# Redesigning a minibinder for a Rhodococcus anti-sigma factor

Target, an anti-sigma factor from Rhodococcus: MPSAPEPEPGGAGIPTTLSVPALHAQLPVVRMLTEMVAMHSGCTLDQVSDLKLAVDQICTLLIDAAAPASEITCRFHGGREVFDIEVTATTVRPWRPAPDSLDWRIVELLADTVSASETPSPNGETAESTVKLSIGMPA

Starting binder: DFREYLEERQRERDAPTRRPVVPPEVVSDEPPDRFVAPDPDSDEDALEAYKRMSGREFAEALPRAVAEVLRRLAAADDDAEEASSPIRVRAAPQ

Here is the predicted structure of the unmutated complex.
Amino acid sequence: MPSAPEPEPGGAGIPTTLSVPALHAQLPVVRMLTEMVAMHSGCTLDQVSDLKLAVDQICTLLIDAAAPASEITCRFHGGREVFDIEVTATTVRPWRPAPDSLDWRIVELLADTVSASETPSPNGETAESTVKLSIGMPA
Amino acid sequence: DFREYLEERQRERDAPTRRPVVPPEVVSDEPPDRFVAPDPDSDEDALEAYKRMSGREFAEALPRAVAEVLRRLAAADDDAEEASSPIRVRAAPQ
């Protein structure tokens, strides 16, 4: 009998964080964790497939802009009606998604919402860039 | 369908030099305290097992699953890049 109570709403809702070197070779780890968290949170197999494609694309864009020897951090959160992924990296300036690029449009097609933000470092040499996506959870 | 197009692009990028990703093994196939018939122990894949895990079981399985993927990646690529920053994973159980 587990002694710890589980959080209730919407497929466990366990926040999960993964940090890897910002390298394309690390994407299989990111994809595997996306599968695990999404399945644990109650996403359908079709949703898991779309999330893997979206996360792969987001990480690729951020890694291409990442500062040397930096890390990419993925945060996963399954809520009652929404499953969220935030991907953060330290990027060289100036980075932002090109709104008319195919690469960014792919992310917009795979997720219900997607946004990007950045906070410049105090030195102005880099920025903390975050892409957040969300999908609706099945009822 | 654009999803089929994107999946095809991803498969091409993942080139055959890499082994298919195998999901990690289930931490526990059958909880002994549950009397409910555990017939959904699907042979299909270990992904269904994640749906059944408690938050604690999931948090314990994550580091093992990451380590297994890293082991497979290292075995598949003798020229694996030198170690950079360590990989860190954490689930925050309630």

Every structure here was computed, and every verdict on binding is a prediction drawn from the modelled interface, not a measurement.

## Trial 1: positions 35 and 91

Changing the binder's F to Y at position 35 and A to P at position 91 sent predicted binding down. Binder F35 had no steady contact, while A91 lay in a strand against target T16. The variant could not be placed reliably, but proline lacks a backbone NH and may have disturbed that strand. The starting design remained the parent.

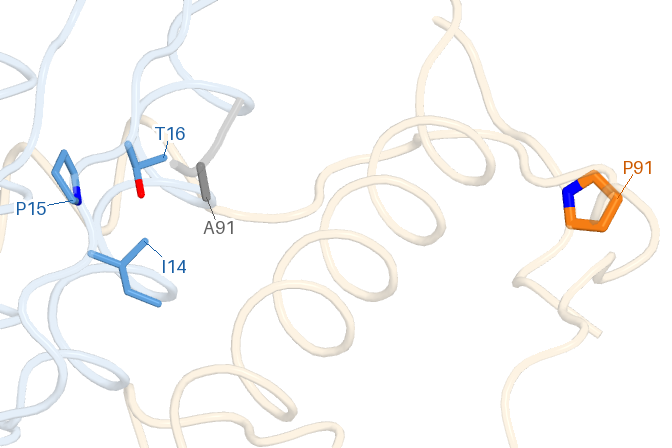
A to P at position 91, overlaid on the parent's pose, with the old side chain gray, the new one orange and target I14, P15 and T16 blue. These views use one predicted model apiece and draw its polar contacts as dashes; only those that persist from model to model count as bonds in the text.

## Trial 2: positions 35, 51 and 86

Upon changing F to Y at position 35, K to R at position 51 and P to R at position 86, the complex was predicted to form more readily. Binder R51 stayed against target M39 and added hydrogen bonds to the backbone of G42 and C43. Binder R86 leaned on target P21 and hydrogen-bonded to the A69 backbone. Since binder Y35 made no steady contact, arginine's long reach toward backbone oxygens probably helped. This became the parent.

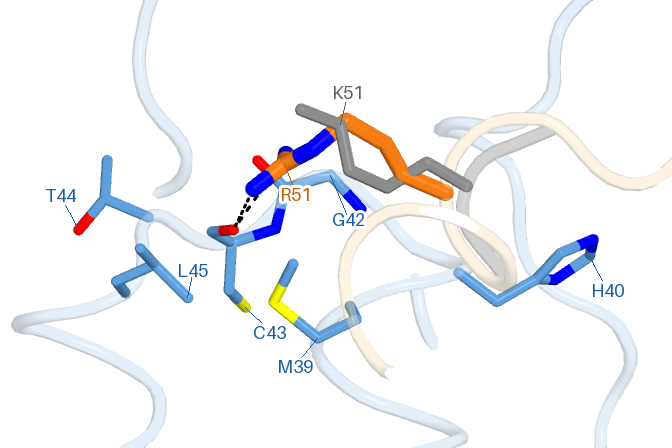
K to R at position 51, with target M39, G42 and C43.

## Trial 3: positions 2, 44 and 89

F to M at position 2, E to D at position 44 and V to L at position 89 left the binder's predicted potency about the same. Binder F2 had rested on target L109 and L110, whereas methionine only grazed L109. The other changes preserved both chemistry and contacts. The parent stayed.

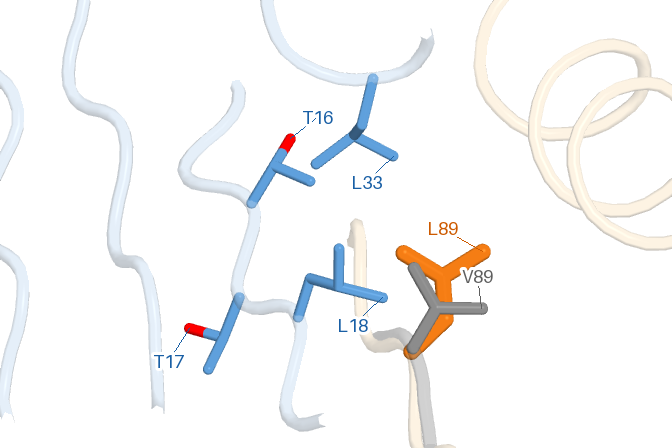
V to L at position 89, with target L18 and L33.

## Trial 4: positions 13 and 50

In terms of predicted binding, R to M at position 13 with Y to Q at position 50 was a large step backward. Binder R13 had formed a salt bridge with target D56 and a hydrogen bond with T60, while binder Y50 covered target M36. No dependable pose emerged; losing the charge, the ring or both may have been responsible. Neither change was kept.

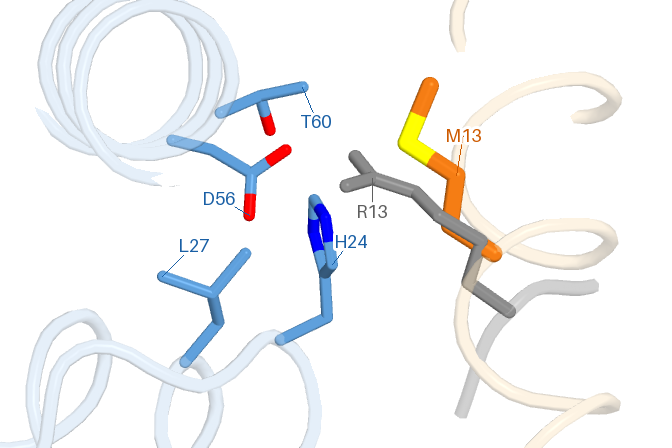
R to M at position 13, overlaid on the parent's pose, with target D56 and T60.

## Trial 5: positions 51, 86 and 94

Introducing R to L at position 51, R to Y at position 86 and Q to V at position 94 brought a steep decline in predicted binding. The binder lost both arginines that had bonded to the target's backbone, a likelier cause than replacing its Q94, which only brushed target P15. The variant's placement was too uncertain to confirm this, and the parent stood.

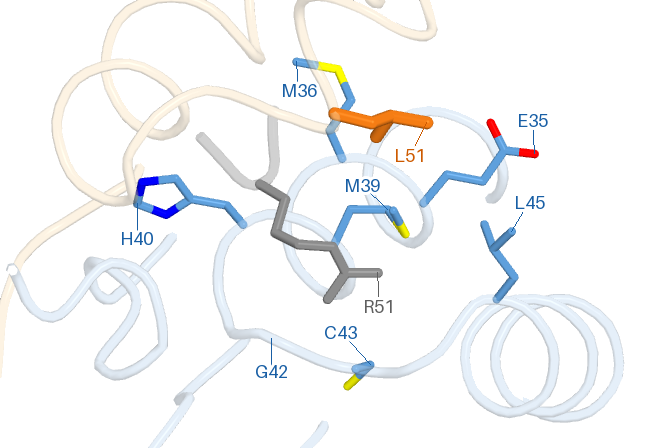
R to L at position 51, overlaid on the parent's pose, with target M39, G42 and C43.

## Trial 6: positions 58 and 86

With F to M at position 58 and R to V at position 86, predicted affinity stayed flat. Binder M58 retained target M36 and H40, trading V37 for I14. Binder V86 kept target P21 but lost the hydrogen bond to A69, suggesting that this bond was dispensable or offset by new nonpolar contacts elsewhere. The parent was retained.

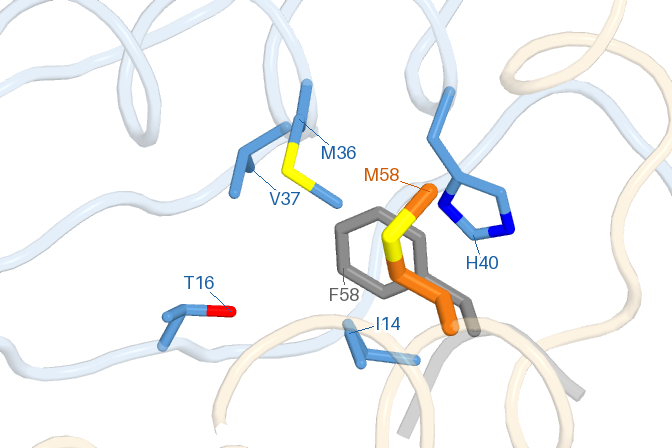
F to M at position 58, with target I14, M36, V37 and H40.

## Trial 7: positions 2, 18 and 62

After F to Y at position 2, R to S at position 18 and L to F at position 62, the complex was predicted to form far less readily. Binder L62 had nestled against target L33 and M36, where a rigid ring might not fit. Tyrosine also added a hydroxyl where binder F2 had met target leucines. With no trustworthy pose, both explanations remained guesses. The changes were dropped.

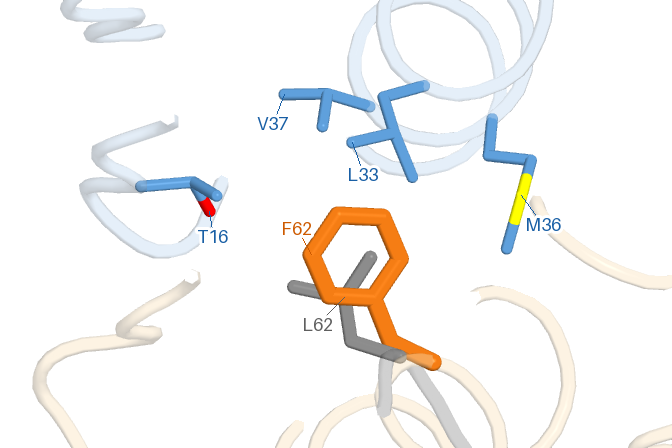
L to F at position 62, with target L33, M36 and V37.

## Trial 8: positions 18 and 47

R to K at position 18 and L to F at position 47 rendered the binder less potent in the prediction. Binder position 18 still had no steady contact. Binder F47 kept target M39 and exchanged E35 for L45, while binder R51 lost its hold on target M39 and C43. The bulkier ring may have displaced that arginine. The parent stayed.

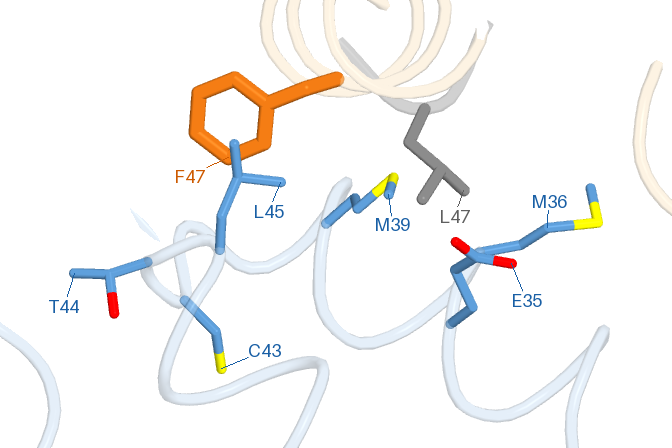
L to F at position 47, with target E35, M39 and L45.

## Trial 9: positions 7, 10 and 93

For predicted binding, E to R at position 7, Q to L at position 10 and P to V at position 93 were an improvement over the parent. Binder R7 formed a salt bridge with target D50, which glutamate could not do. Binder L10 gave up glutamine's hydrogen bond to target R31 but lay against R31, K52 and L53, whose hydrocarbon portions suit leucine. Binder V93 had no steady partner, so the gain probably came from the first helix. All three changes were carried forward.

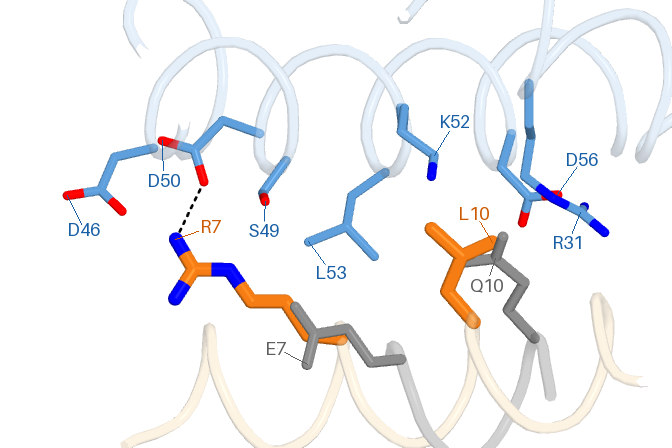
Q to L at position 10 and E to R at position 7, with target R31, D50, K52 and L53.

## Trial 10: positions 17 and 92

Putting in T to F at position 17 and A to E at position 92 improved predicted binding. Binder F17 settled on target P28, which threonine had only skimmed; aromatic rings often sit well against proline. Binder E92 kept its backbone hydrogen bond to target P15 and now also pressed against that residue. Either could have helped, as could a new salt bridge between binder R19 and target E35. This became the parent.

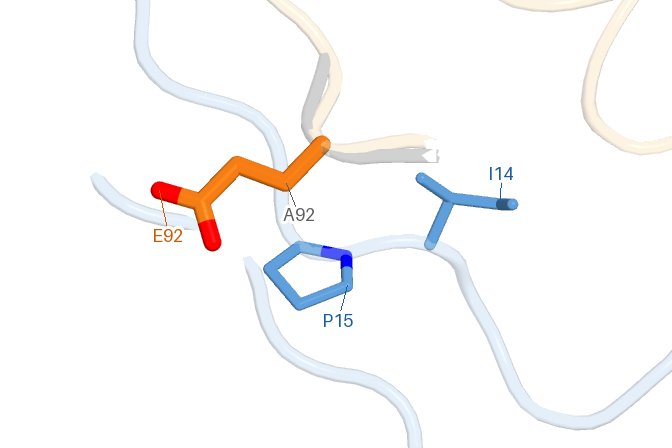
A to E at position 92, with target I14 and P15.

## Trial 11: positions 46 and 77

With A to T at position 46 and D to G at position 77, predicted affinity went up. Binder T46 touched target M39 as alanine had, and binder position 77 still lacked a steady contact. Elsewhere, binder D14 and F17 gained target M32, while binder R19 lost its salt bridge. These shifts did not clearly explain the gain. Both changes were kept.

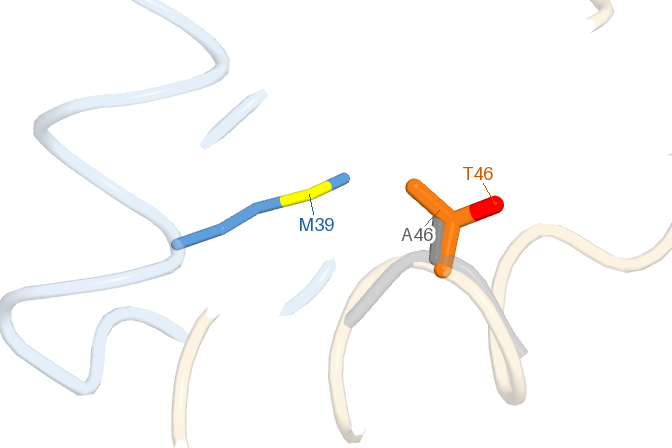
A to T at position 46, with target M39.

## Trial 12: positions 50 and 89

Upon changing Y to F at position 50 and V to L at position 89, the complex was expected to form less readily. Binder F50 still met target M36 and M39. Binder L89 reached target L33 as well as L18, while binder V66 lost its contact with that L33. Since the same leucine was tolerated in trial 3, the missing tyrosine hydroxyl was the likelier cause. The parent stood.

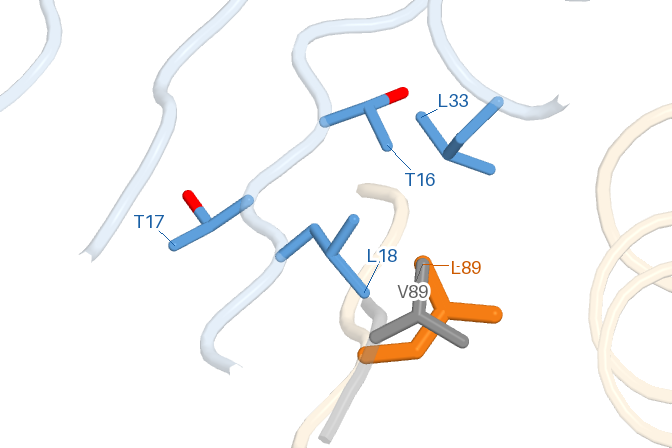
V to L at position 89, with target L18 and L33.

## Trial 13: positions 2, 3 and 54

F to L at position 2, R to K at position 3 and S to L at position 54 made the binder far less potent in the prediction. Binder position 2 shifted from target I106 to L109. Binder K3 kept the salt bridge to target D50 but lost arginine's hydrogen bond to the L109 backbone. Binder position 54 still hardly reached target H40, and binder D43 and E44 let go of target L45, so the cost may have been spread out. None of the changes was kept.

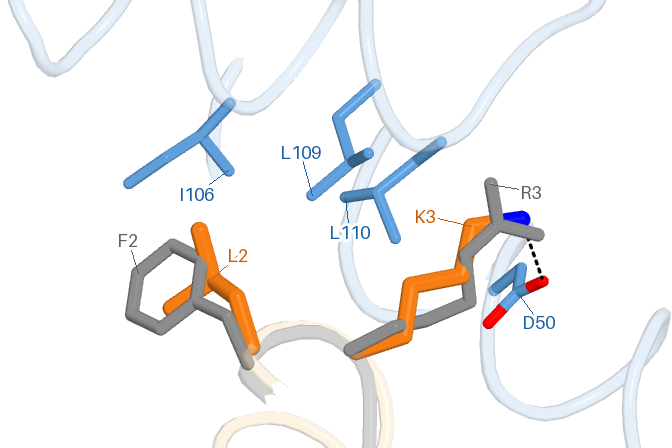
R to K at position 3 and F to L at position 2, with target D50, I106, L109 and L110.

## Trial 14: positions 58 and 94

In predicted binding, F to L at position 58 with Q to N at position 94 was neither a gain nor a loss. Binder L58 kept target H40 and exchanged M36 and V37 for I14, while binder N94 only brushed target E6. As in trial 6, position 58 seemed to accept another sizeable nonpolar side chain. The parent stayed.

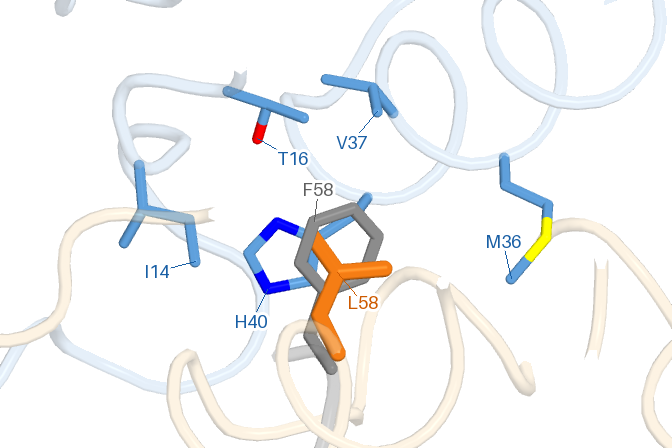
F to L at position 58, with target I14, M36, V37 and H40.

## Trial 15: positions 83 and 91

Introducing A to L at position 83 and A to P at position 91 brought a decline in predicted binding. Both binder positions touched the target only lightly before and after, so the contacts offered little explanation. As in trial 1, proline may have strained the binder's strand, though it was never tested alone. The changes were dropped.

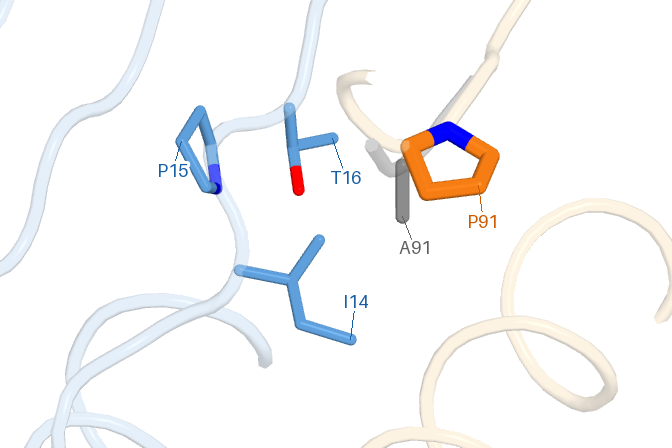
A to P at position 91, with target I14, P15 and T16.

## Trial 16: positions 36 and 50

With V to L at position 36 and Y to F at position 50, predicted affinity fell sharply. Binder position 36 had no steady contact either way, while binder F50 kept target M36 but lost M39. Every variant replacing binder Y50 had fared worse, hinting that its hydroxyl mattered, although no trial isolated it and no hydrogen bond from it to the target appeared. The parent was retained.

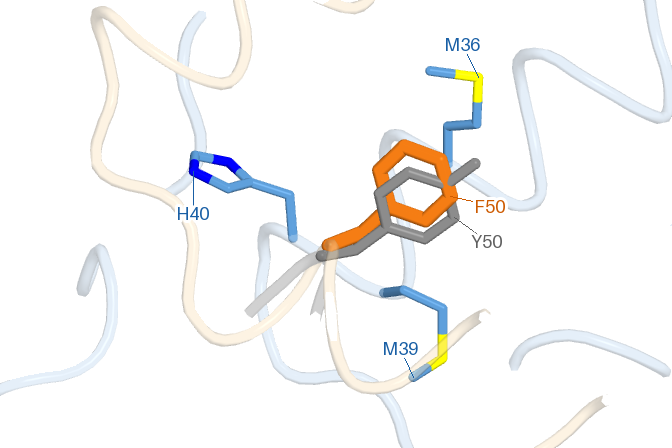
Y to F at position 50, with target M36, M39 and H40.

## What this target wants

The best design came from trial 11 and also carried the changes from trials 2, 9 and 10. It was predicted to bind far better than the start, with a confidently modelled interface.

Final binder: DFREYLRERLRERDAPFRRPVVPPEVVSDEPPDRYVAPDPDSDEDTLEAYRRMSGREFAEALPRAVAEVLRRLAAAGDDAEEASSRIRVRAEVQ

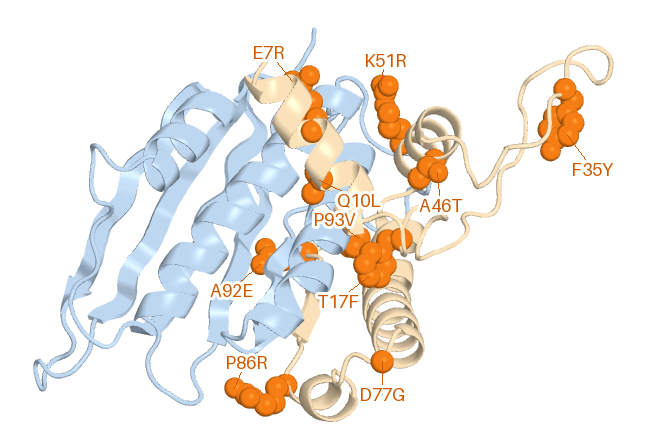
The final complex, with the target pale blue, the binder pale orange and side chains that differ from the start as orange spheres.

Along the binder's first helix, the predictions favored complementary charges around a nonpolar strip. Binder R3, R7 and R13 faced the target's acidic D46, D50 and D56, and binder D14 paired with target R31 and K52. Binder L6 and L10 covered target L53, and binder F2 met target I106.

Over the target's helix from P28 to H40, they favored hydrophobic cover from binder F17, L47, Y50, F58, L62, V66, V69 and L73, with arginine at position 51 beside target G42. They also favored keeping binder residues 88 to 92 paired, backbone to backbone, with target P15, T17 and S19. Binder positions 58 and 86 appeared more forgiving.

The predictions argued against proline at binder position 91, phenylalanine at 47 or 62, and replacing binder R3, R13, Y50 or R51. Because changes always came in groups, each of these warnings remains an inference.